# Substitutions in a nanobody directed at an Ignicoccus regulator-like protein

A helical tyrosine, surrounded by charged side chains and a few leucines, marked the site examined on a transcriptional regulator-like protein from Ignicoccus. The binder was a 126-residue nanobody. All structures and outcomes described here came from model predictions, not from experiments.

Target sequence: MLLRPHCEVAASEVLPSIRAAVVYYLSKHYNLSNYVIAKKIGTTASTVSNYLKDKRSKWDKVNEILNDPEASKLVKLMAKLIAEDKATPEDLSYLMCKTCRTLMRKWQKATCLPIPSF

Starting nanobody: QVQLQESGGGLVAAGGSLRLSCAASGNGLKFIPMGWYRQAPGKERELVASILLSGYAEYADSVKGRFTISRDNAKNTVYLAMASLKPEDTAVYYCAAETLPSVIRALYRGGDSFYWGQGTQVTVSS

Predicted complex (target, then binder):
Amino acid sequence: MLLRPHCEVAASEVLPSIRAAVVYYLSKHYNLSNYVIAKKIGTTASTVSNYLKDKRSKWDKVNEILNDPEASKLVKLMAKLIAEDKATPEDLSYLMCKTCRTLMRKWQKATCLPIPSF
Amino acid sequence: QVQLQESGGGLVAAGGSLRLSCAASGNGLKFIPMGWYRQAPGKERELVASILLSGYAEYADSVKGRFTISRDNAKNTVYLAMASLKPEDTAVYYCAAETLPSVIRALYRGGDSFYWGQGTQVTVSS
Repeated sequence: MLLRPHCEVAASEVLPSIRAAVVYYLSKHYNLSNYVIAKKIGTTASTVSNYLKDKRSKWDKVNEILNDPEASKLVKLMAKLIAEDKATPEDLSYLMCKTCRTLMRKWQKATCLPIPSF
Repeated sequence: QVQLQESGGGLVAAGGSLRLSCAASGNGLKFIPMGWYRQAPGKERELVASILLSGYAEYADSVKGRFTISRDNAKNTVYLAMASLKPEDTAVYYCAAETLPSVIRALYRGGDSFYWGQGTQVTVSS
């Protein structure tokens, strides 16, 4: 718990922005419809549509992710694996966690509670 | 205890081939990326190749077309087939692997999720 709270604490703040970035790339780069994206990632077309609709705070974070050299590479890789039906749940979990750690470091959220008092 | 055991290194003439193997042990652990790094004397350790659980592989530009990484997920074993070897490929080759850490493992082991082997020497003679 305490040693890995950044990923768990970030679930409401960071992970949705990463998912939105992946969905955006699937839609724009791979030209997949909302229905196809929803099937590939196990959700609904309305959920995919909500990711693609620009909301103020989410869009600022999505833009930052797509412009970051490290995070955008990971997002593009996740999108490629999903688009080609080559993704395993374990690979996606790993890549999501790595992207989250990268962004937590860059957004300075991980410096609030030091380890081991963490 | 996680252990990565490399094998298959040795001396080979330029233009020759070698196949490295690395078996990872760790009860109940799933290694997501596995790969190979190398370090020549006086140089920094560099990524040679990595492979995800799905089989998606990446290579350093210097080895593309000559090296092939593969894995056997049932054996937790990664392989590096090296062909058309050059003297510049001479280095110690290290197996590497990463897991997602458990909360309990992180608490008692300091959060380590990235593991290295001891290294195997590859020497390519001109």

Numbering ran sequentially along each chain, with no antibody scheme. In the starting model, binder Ile32, Pro33, Glu98 and Leu100 gathered around target Tyr94. In the binder's CDR2, Leu52, Leu53 and Ser54 engaged target Asp91, while Tyr56 lay against target Leu77, Lys80 and Leu81. Each step was made from, and compared with, the best design so far, called the reference.

## 1. I32R + L53F

I32R + L53F was set against the reference, and the predicted advantage went to the reference by a wide margin. Binder Ile32 had touched target Glu90 and Tyr94, while binder Leu53 had touched Glu90 and formed a backbone hydrogen bond to target Asp91. Arginine might have complemented these acids, but the variant could not be placed reliably, leaving the cause unresolved.

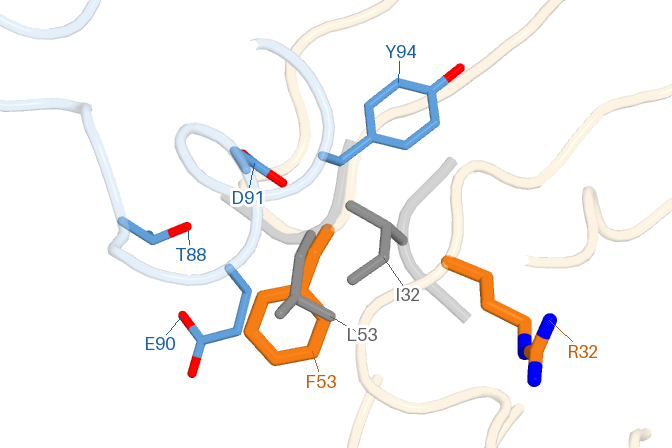
I32R and L53F near target Glu90, Asp91 and Tyr94, with old side chains gray, new ones orange and target residues blue. Only one of the repeated predictions is pictured each time, with dashes for its possible hydrogen bonds; the text goes by what most predictions agree on, which may be fewer bonds.

## 2. L100Y + A106F

The L100Y + A106F change appeared to hurt predicted binding. In CDR3, Tyr100 kept the leucine's contacts with target Ser93 and Tyr94, but Phe106 only grazed target Thr111, whereas alanine had rested on target Arg4. The nanobody shifted, and its Lys30 stopped packing against target Glu90. The larger rings may have been hard to accommodate.

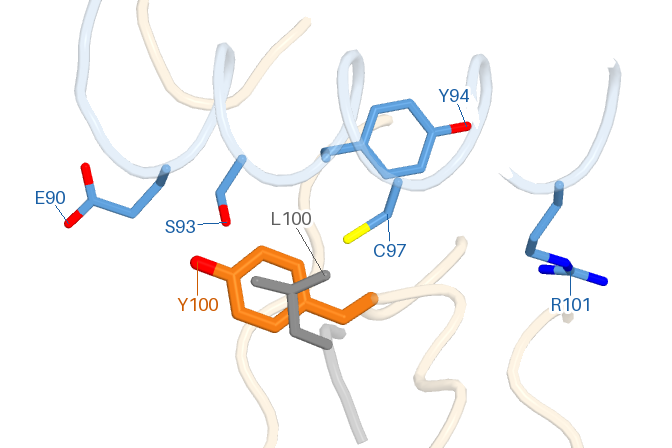
L100Y beside target Ser93, Tyr94 and Cys97.

## 3. L52S + S54D

With L52S + S54D, the modelled interaction was severely undermined. Both original CDR2 residues had engaged target Asp91, Leu52 through packing and Ser54 through hydrogen bonds. No dependable pose emerged. Serine removed hydrophobic surface and aspartate put a negative charge near the target's carboxylate, and either could have been responsible.

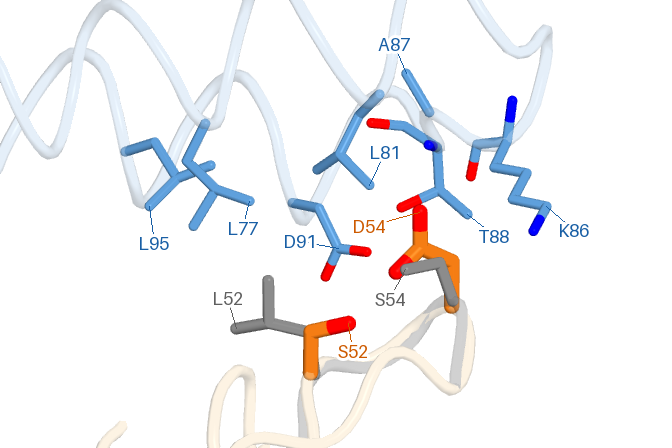
L52S and S54D laid onto the earlier pose, near target Leu81, Thr88, Asp91 and Leu95.

## 4. S54H + L100A

S54H + L100A was a large loss for predicted binding. Histidine replaced the small serine bonded to target Asp91, and alanine removed most of the side chain that had met target Ser93 and Tyr94. Crowding and lost packing were both plausible causes, although the complex was too uncertain to show either.

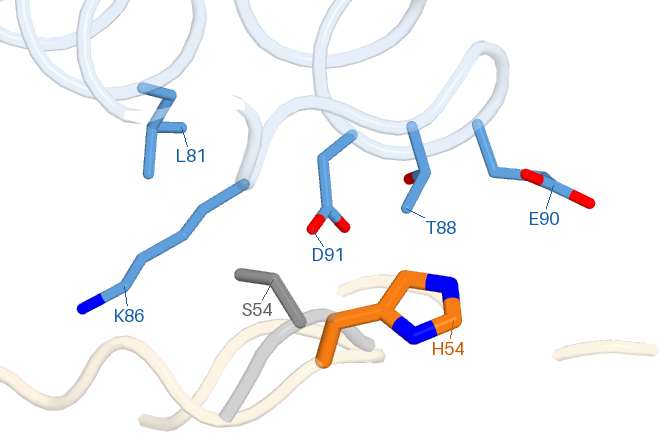
S54H near target Lys86, Thr88 and Asp91.

## 5. Y56R + L100V

Y56R + L100V was predicted to reduce affinity sharply relative to the reference. The ring of binder Tyr56 had covered target Leu77, Lys80 and Leu81, a largely hydrophobic patch bearing a positive charge and probably a poor match for arginine. Valine also shortened the side chain facing target Tyr94. The variant had no credible placement.

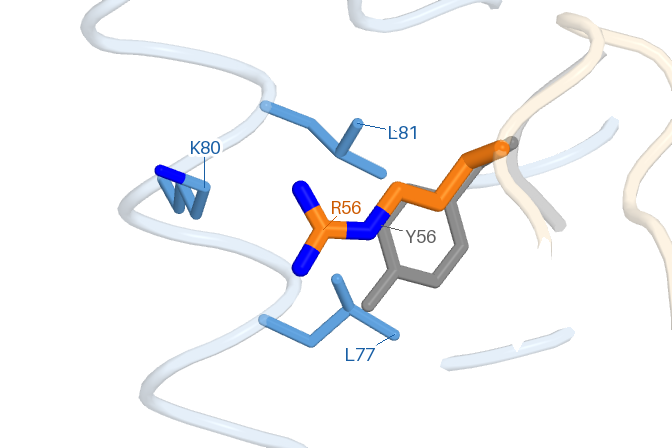
Y56R beside target Leu77, Lys80 and Leu81.

## 6. L53Q + Y56R

L53Q + Y56R gave what was expected to be a poorer binder than the reference. Binder Gln53 kept the backbone hydrogen bond to target Asp91 but lost the leucine's contact with target Glu90. Binder Arg56 still reached target Leu77 and Leu81, yet sat close to target Lys80, suggesting repulsion. In the shifted pose, binder Val103 met target Tyr94 and Cys97, while binder Leu100 left Tyr94.

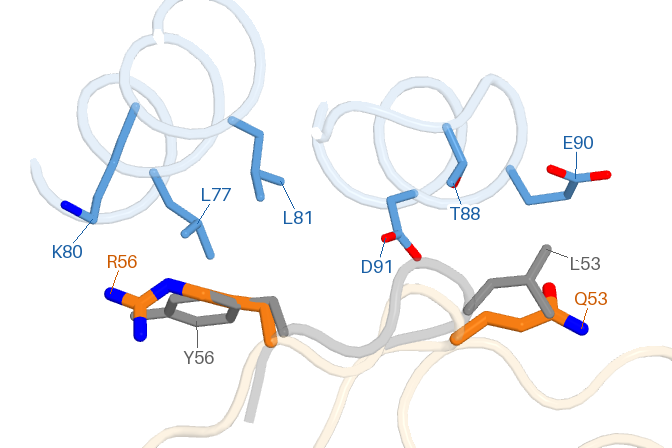
L53Q and Y56R near target Leu77, Lys80, Glu90 and Asp91.

## 7. I32V + L52F

Between I32V + L52F and the reference, the prediction strongly favored the reference. Valine trimmed the CDR1 side chain facing target Glu90 and Tyr94, and phenylalanine enlarged the CDR2 side chain facing target Asp91. Both remained hydrophobic, and without a trustworthy pose the contacts offered no explanation.

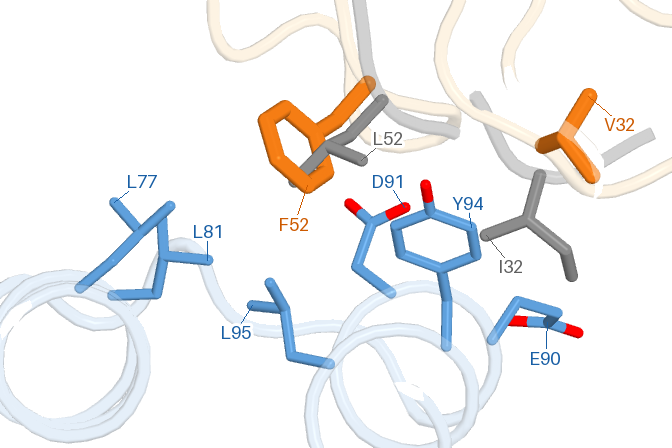
I32V and L52F near target Glu90, Asp91, Tyr94 and Leu95.

## 8. I32V + S54A

The I32V + S54A change seemed to do little to predicted binding, and it was not kept. The pose moved, but binder Val32 retained target Glu90 and Tyr94 and added Asp91. Binder Ala54 preserved the backbone hydrogen bond to Asp91 while losing the side-chain one, so the serine hydroxyl looked dispensable here. The tolerance of valine also cast suspicion on L52F in step 7.

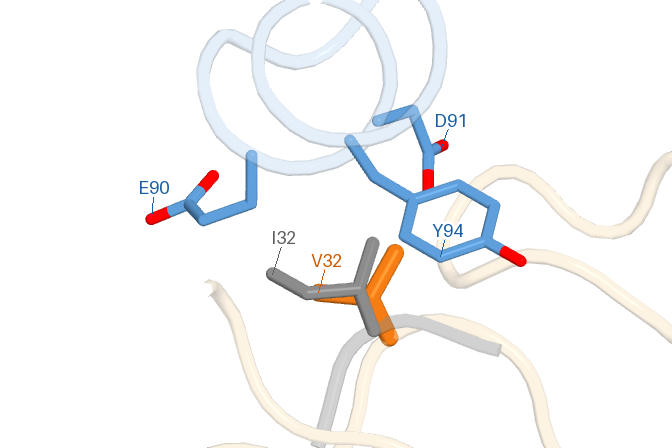
I32V beside target Glu90, Asp91 and Tyr94.

## 9. P33F + S54Y

P33F + S54Y greatly weakened the computed interaction. Large rings replaced binder Pro33, which had rested on target Tyr94, and binder Ser54, next to target Asp91. No reliable complex resulted. Aspartate, histidine and tyrosine at binder position 54 had each accompanied a large loss, unlike alanine, suggesting limited room, although none was tested alone.

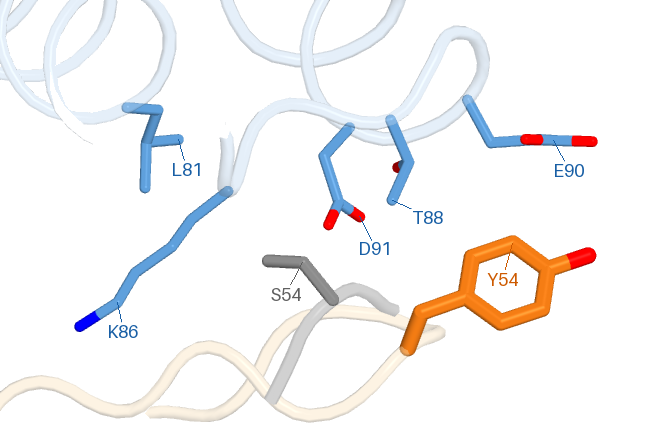
S54Y near target Lys86, Thr88 and Asp91.

## 10. V103L

V103L was a gain for predicted binding, and the variant became the reference. In CDR3, Val103 had made no steady contact, whereas leucine reached target Tyr94, Cys97 and Lys98. Its extra carbon apparently helped span the gap to the helix.

As the pose adjusted, binder Leu52 met target Tyr94, binder Glu98 formed a salt bridge with target Lys98, and binder Leu107 touched target Arg101. Binder Leu100 lost its contact with Tyr94.

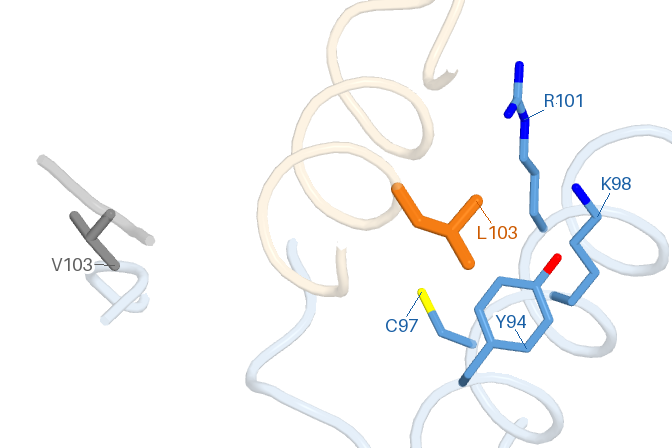
V103L with the old binder laid onto the new pose, near target Tyr94, Cys97, Lys98 and Arg101.

## 11. I32F + E58Q

Compared with the new reference, I32F + E58Q was predicted to lower affinity. Binder Phe32 held neither of the isoleucine's contacts with target Glu90 and Tyr94. In CDR2, neutral Gln58 touched target Leu77 but gave up the glutamate's salt bridge with target Lys73. The shifted pose also broke the bridge between binder Lys30 and target Glu90, so lost packing and lost charge pairs may both have contributed.

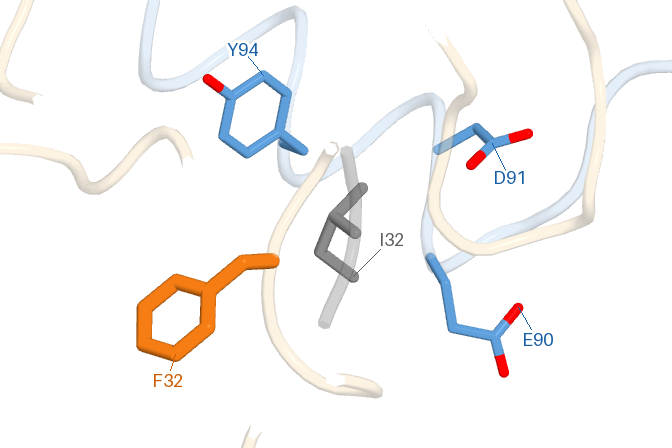
I32F with target Glu90, Asp91 and Tyr94.

## 12. I32F + P33W

I32F + P33W yielded a binder predicted to be better than the reference, and both substitutions were carried forward. This time binder Phe32 lay against target Glu90 and Tyr94, and Trp33 took over the proline's contact with Tyr94, offering it a broad aromatic surface. In the new pose, binder Leu100 and Pro101 also met Tyr94, and Pro101 reached target Cys97.

The salt bridges from binder Lys30 and Glu58 were lost, suggesting that enclosing the tyrosine mattered more. Given step 11, the effect of Phe32 probably depended on its neighbors.

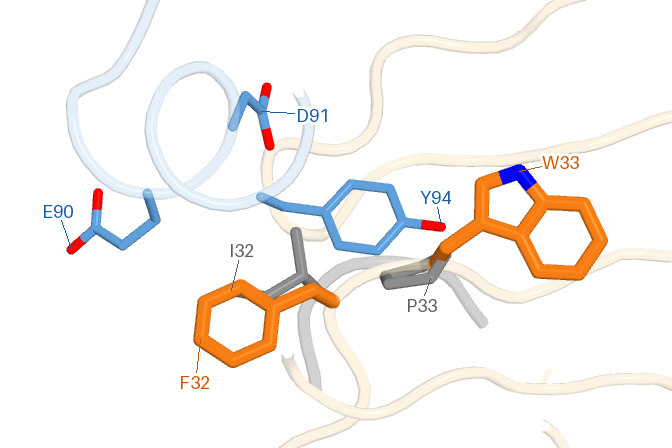
I32F and P33W with target Glu90, Asp91 and Tyr94.

## 13. Y56N + L107Y

Y56N + L107Y tied with the reference in predicted binding and was not adopted. Binder Tyr56 had contacted target Leu77, Leu81 and Lys86. Asparagine packed only against Leu81, but hydrogen-bonded to the target's Asp91 and Lys86 backbone. Binder Tyr107 reached target Pro114, where leucine had lacked a steady partner, while binder Leu53 lost its backbone bond to Asp91. Gains and losses appeared to cancel.

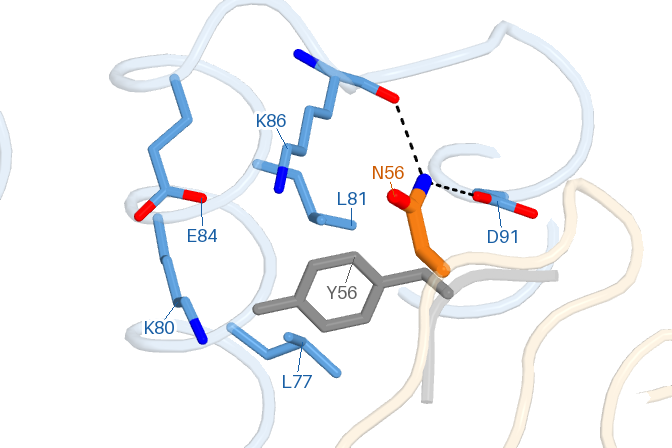
Y56N near target Leu77, Leu81, Lys86 and Asp91.

## 14. W33L + P101A

The W33L + P101A change appeared to harm modelled binding. Binder Leu33 still touched target Tyr94, though with a smaller, nonaromatic side chain. Binder Pro101 had contacted target Tyr94, Cys97, Lys98 and Arg101, and alanine kept none of these. The pose moved, and binder Leu100 left Tyr94. Proline may have both supplied packing and stiffened CDR3, but its role was not isolated.

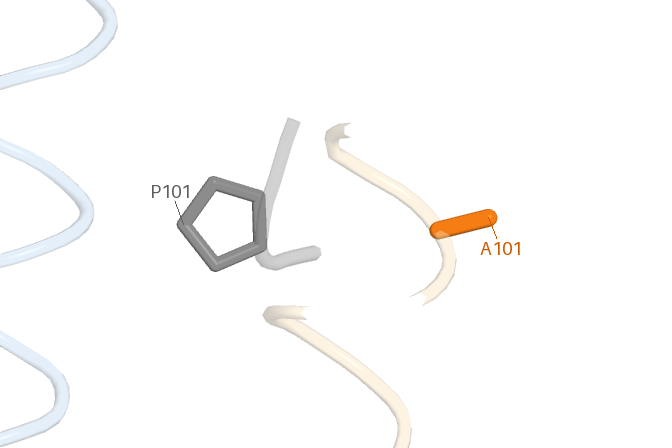
P101A with the old binder laid onto the new pose and no target residue close enough to be drawn.

## 15. L100M + Y108M

L100M + Y108M reinforced the predicted interaction, and the variant became the reference. Binder Met100 kept the leucine's contacts with target Tyr94 and Cys97 and added Ser93. Binder Met108 reached target Arg101 and Met104, whereas tyrosine had made no stable contact. Flexible, unbranched side chains may have followed the helix surface more closely, though neither could be credited alone.

Elsewhere, binder Leu52 met target Leu95, binder Leu103 met target Cys100, and binder Tyr56 hydrogen-bonded to target Lys80.

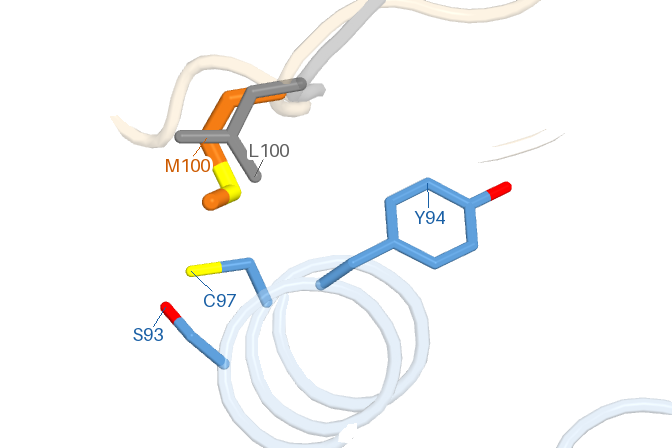
L100M beside target Ser93, Tyr94 and Cys97.

## 16. L52F

L52F was a loss for predicted binding. Phenylalanine kept the leucine's contacts with target Asp91, Tyr94 and Leu95 and added Leu77. However, the nanobody shifted, separating its Tyr56 from target Leu77, its Arg105 from target His6 and its Met108 from target Arg101. The ring seemed to gain its contact at the expense of others, consistent with step 7.

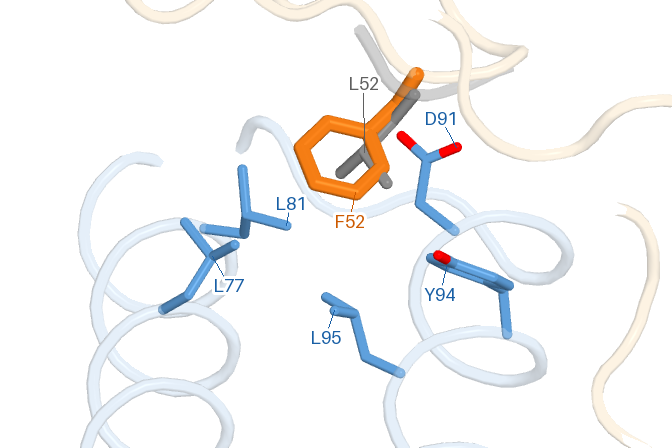
L52F near target Leu77, Asp91, Tyr94 and Leu95.

## 17. L52H + I104F

L52H + I104F was predicted to reduce affinity far below that of the reference. A polar ring replaced binder Leu52 against target Asp91, Tyr94 and Leu95, and phenylalanine replaced binder Ile104 against target Arg4. No convincing pose was found. The two effects could not be separated, but every replacement of Leu52 had accompanied a loss.

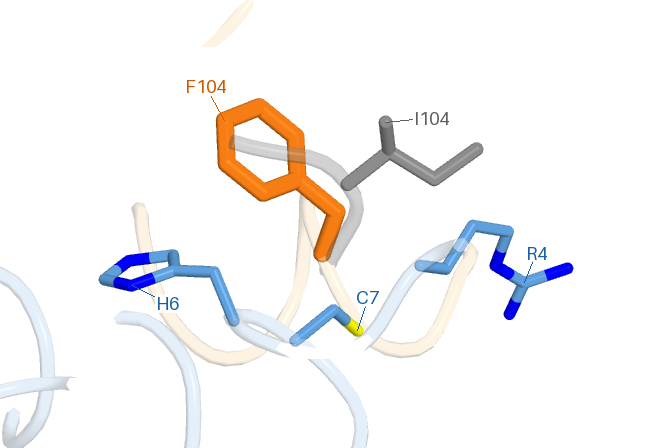
I104F laid onto the earlier pose, near target Arg4, His6 and Cys7.

## The final design and the target's preferences

The best design came from step 15 and carried I32F + P33W + L100M + V103L + Y108M. It was predicted to bind far better than the start, with a confidently modelled interface.

Final nanobody: QVQLQESGGGLVAAGGSLRLSCAASGNGLKFFWMGWYRQAPGKERELVASILLSGYAEYADSVKGRFTISRDNAKNTVYLAMASLKPEDTAVYYCAAETMPSLIRALMRGGDSFYWGQGTQVTVSS

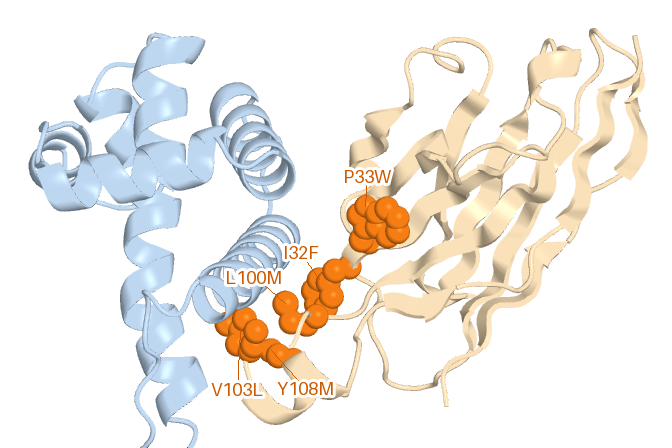
The final complex, with the target pale blue, the binder pale orange and side chains that differ from the start as orange spheres.

The predictions favored a hydrophobic enclosure of target Tyr94, formed by the binder's aromatic pair Phe32 and Trp33 together with Leu52, Met100 and Pro101. Binder Glu98 added a hydrogen bond to that tyrosine and a salt bridge to target Lys98. Nonpolar side chains with enough reach, binder Leu103 and Met108, extended the interface to target Cys100, Arg101 and Met104. Only V103L was shown to help on its own.

In CDR2, the predictions favored leucines at 52 and 53 and a small residue at 54, with backbone hydrogen bonds to target Asp91. Binder position 56 suited tyrosine, and asparagine was tolerated in one pairing. Mostly on the evidence of paired substitutions, they disfavored rings or polar residues at binder position 52, bulk or negative charge at 54, arginine at 56 beside target Lys80, and trimming Trp33 and Pro101 together.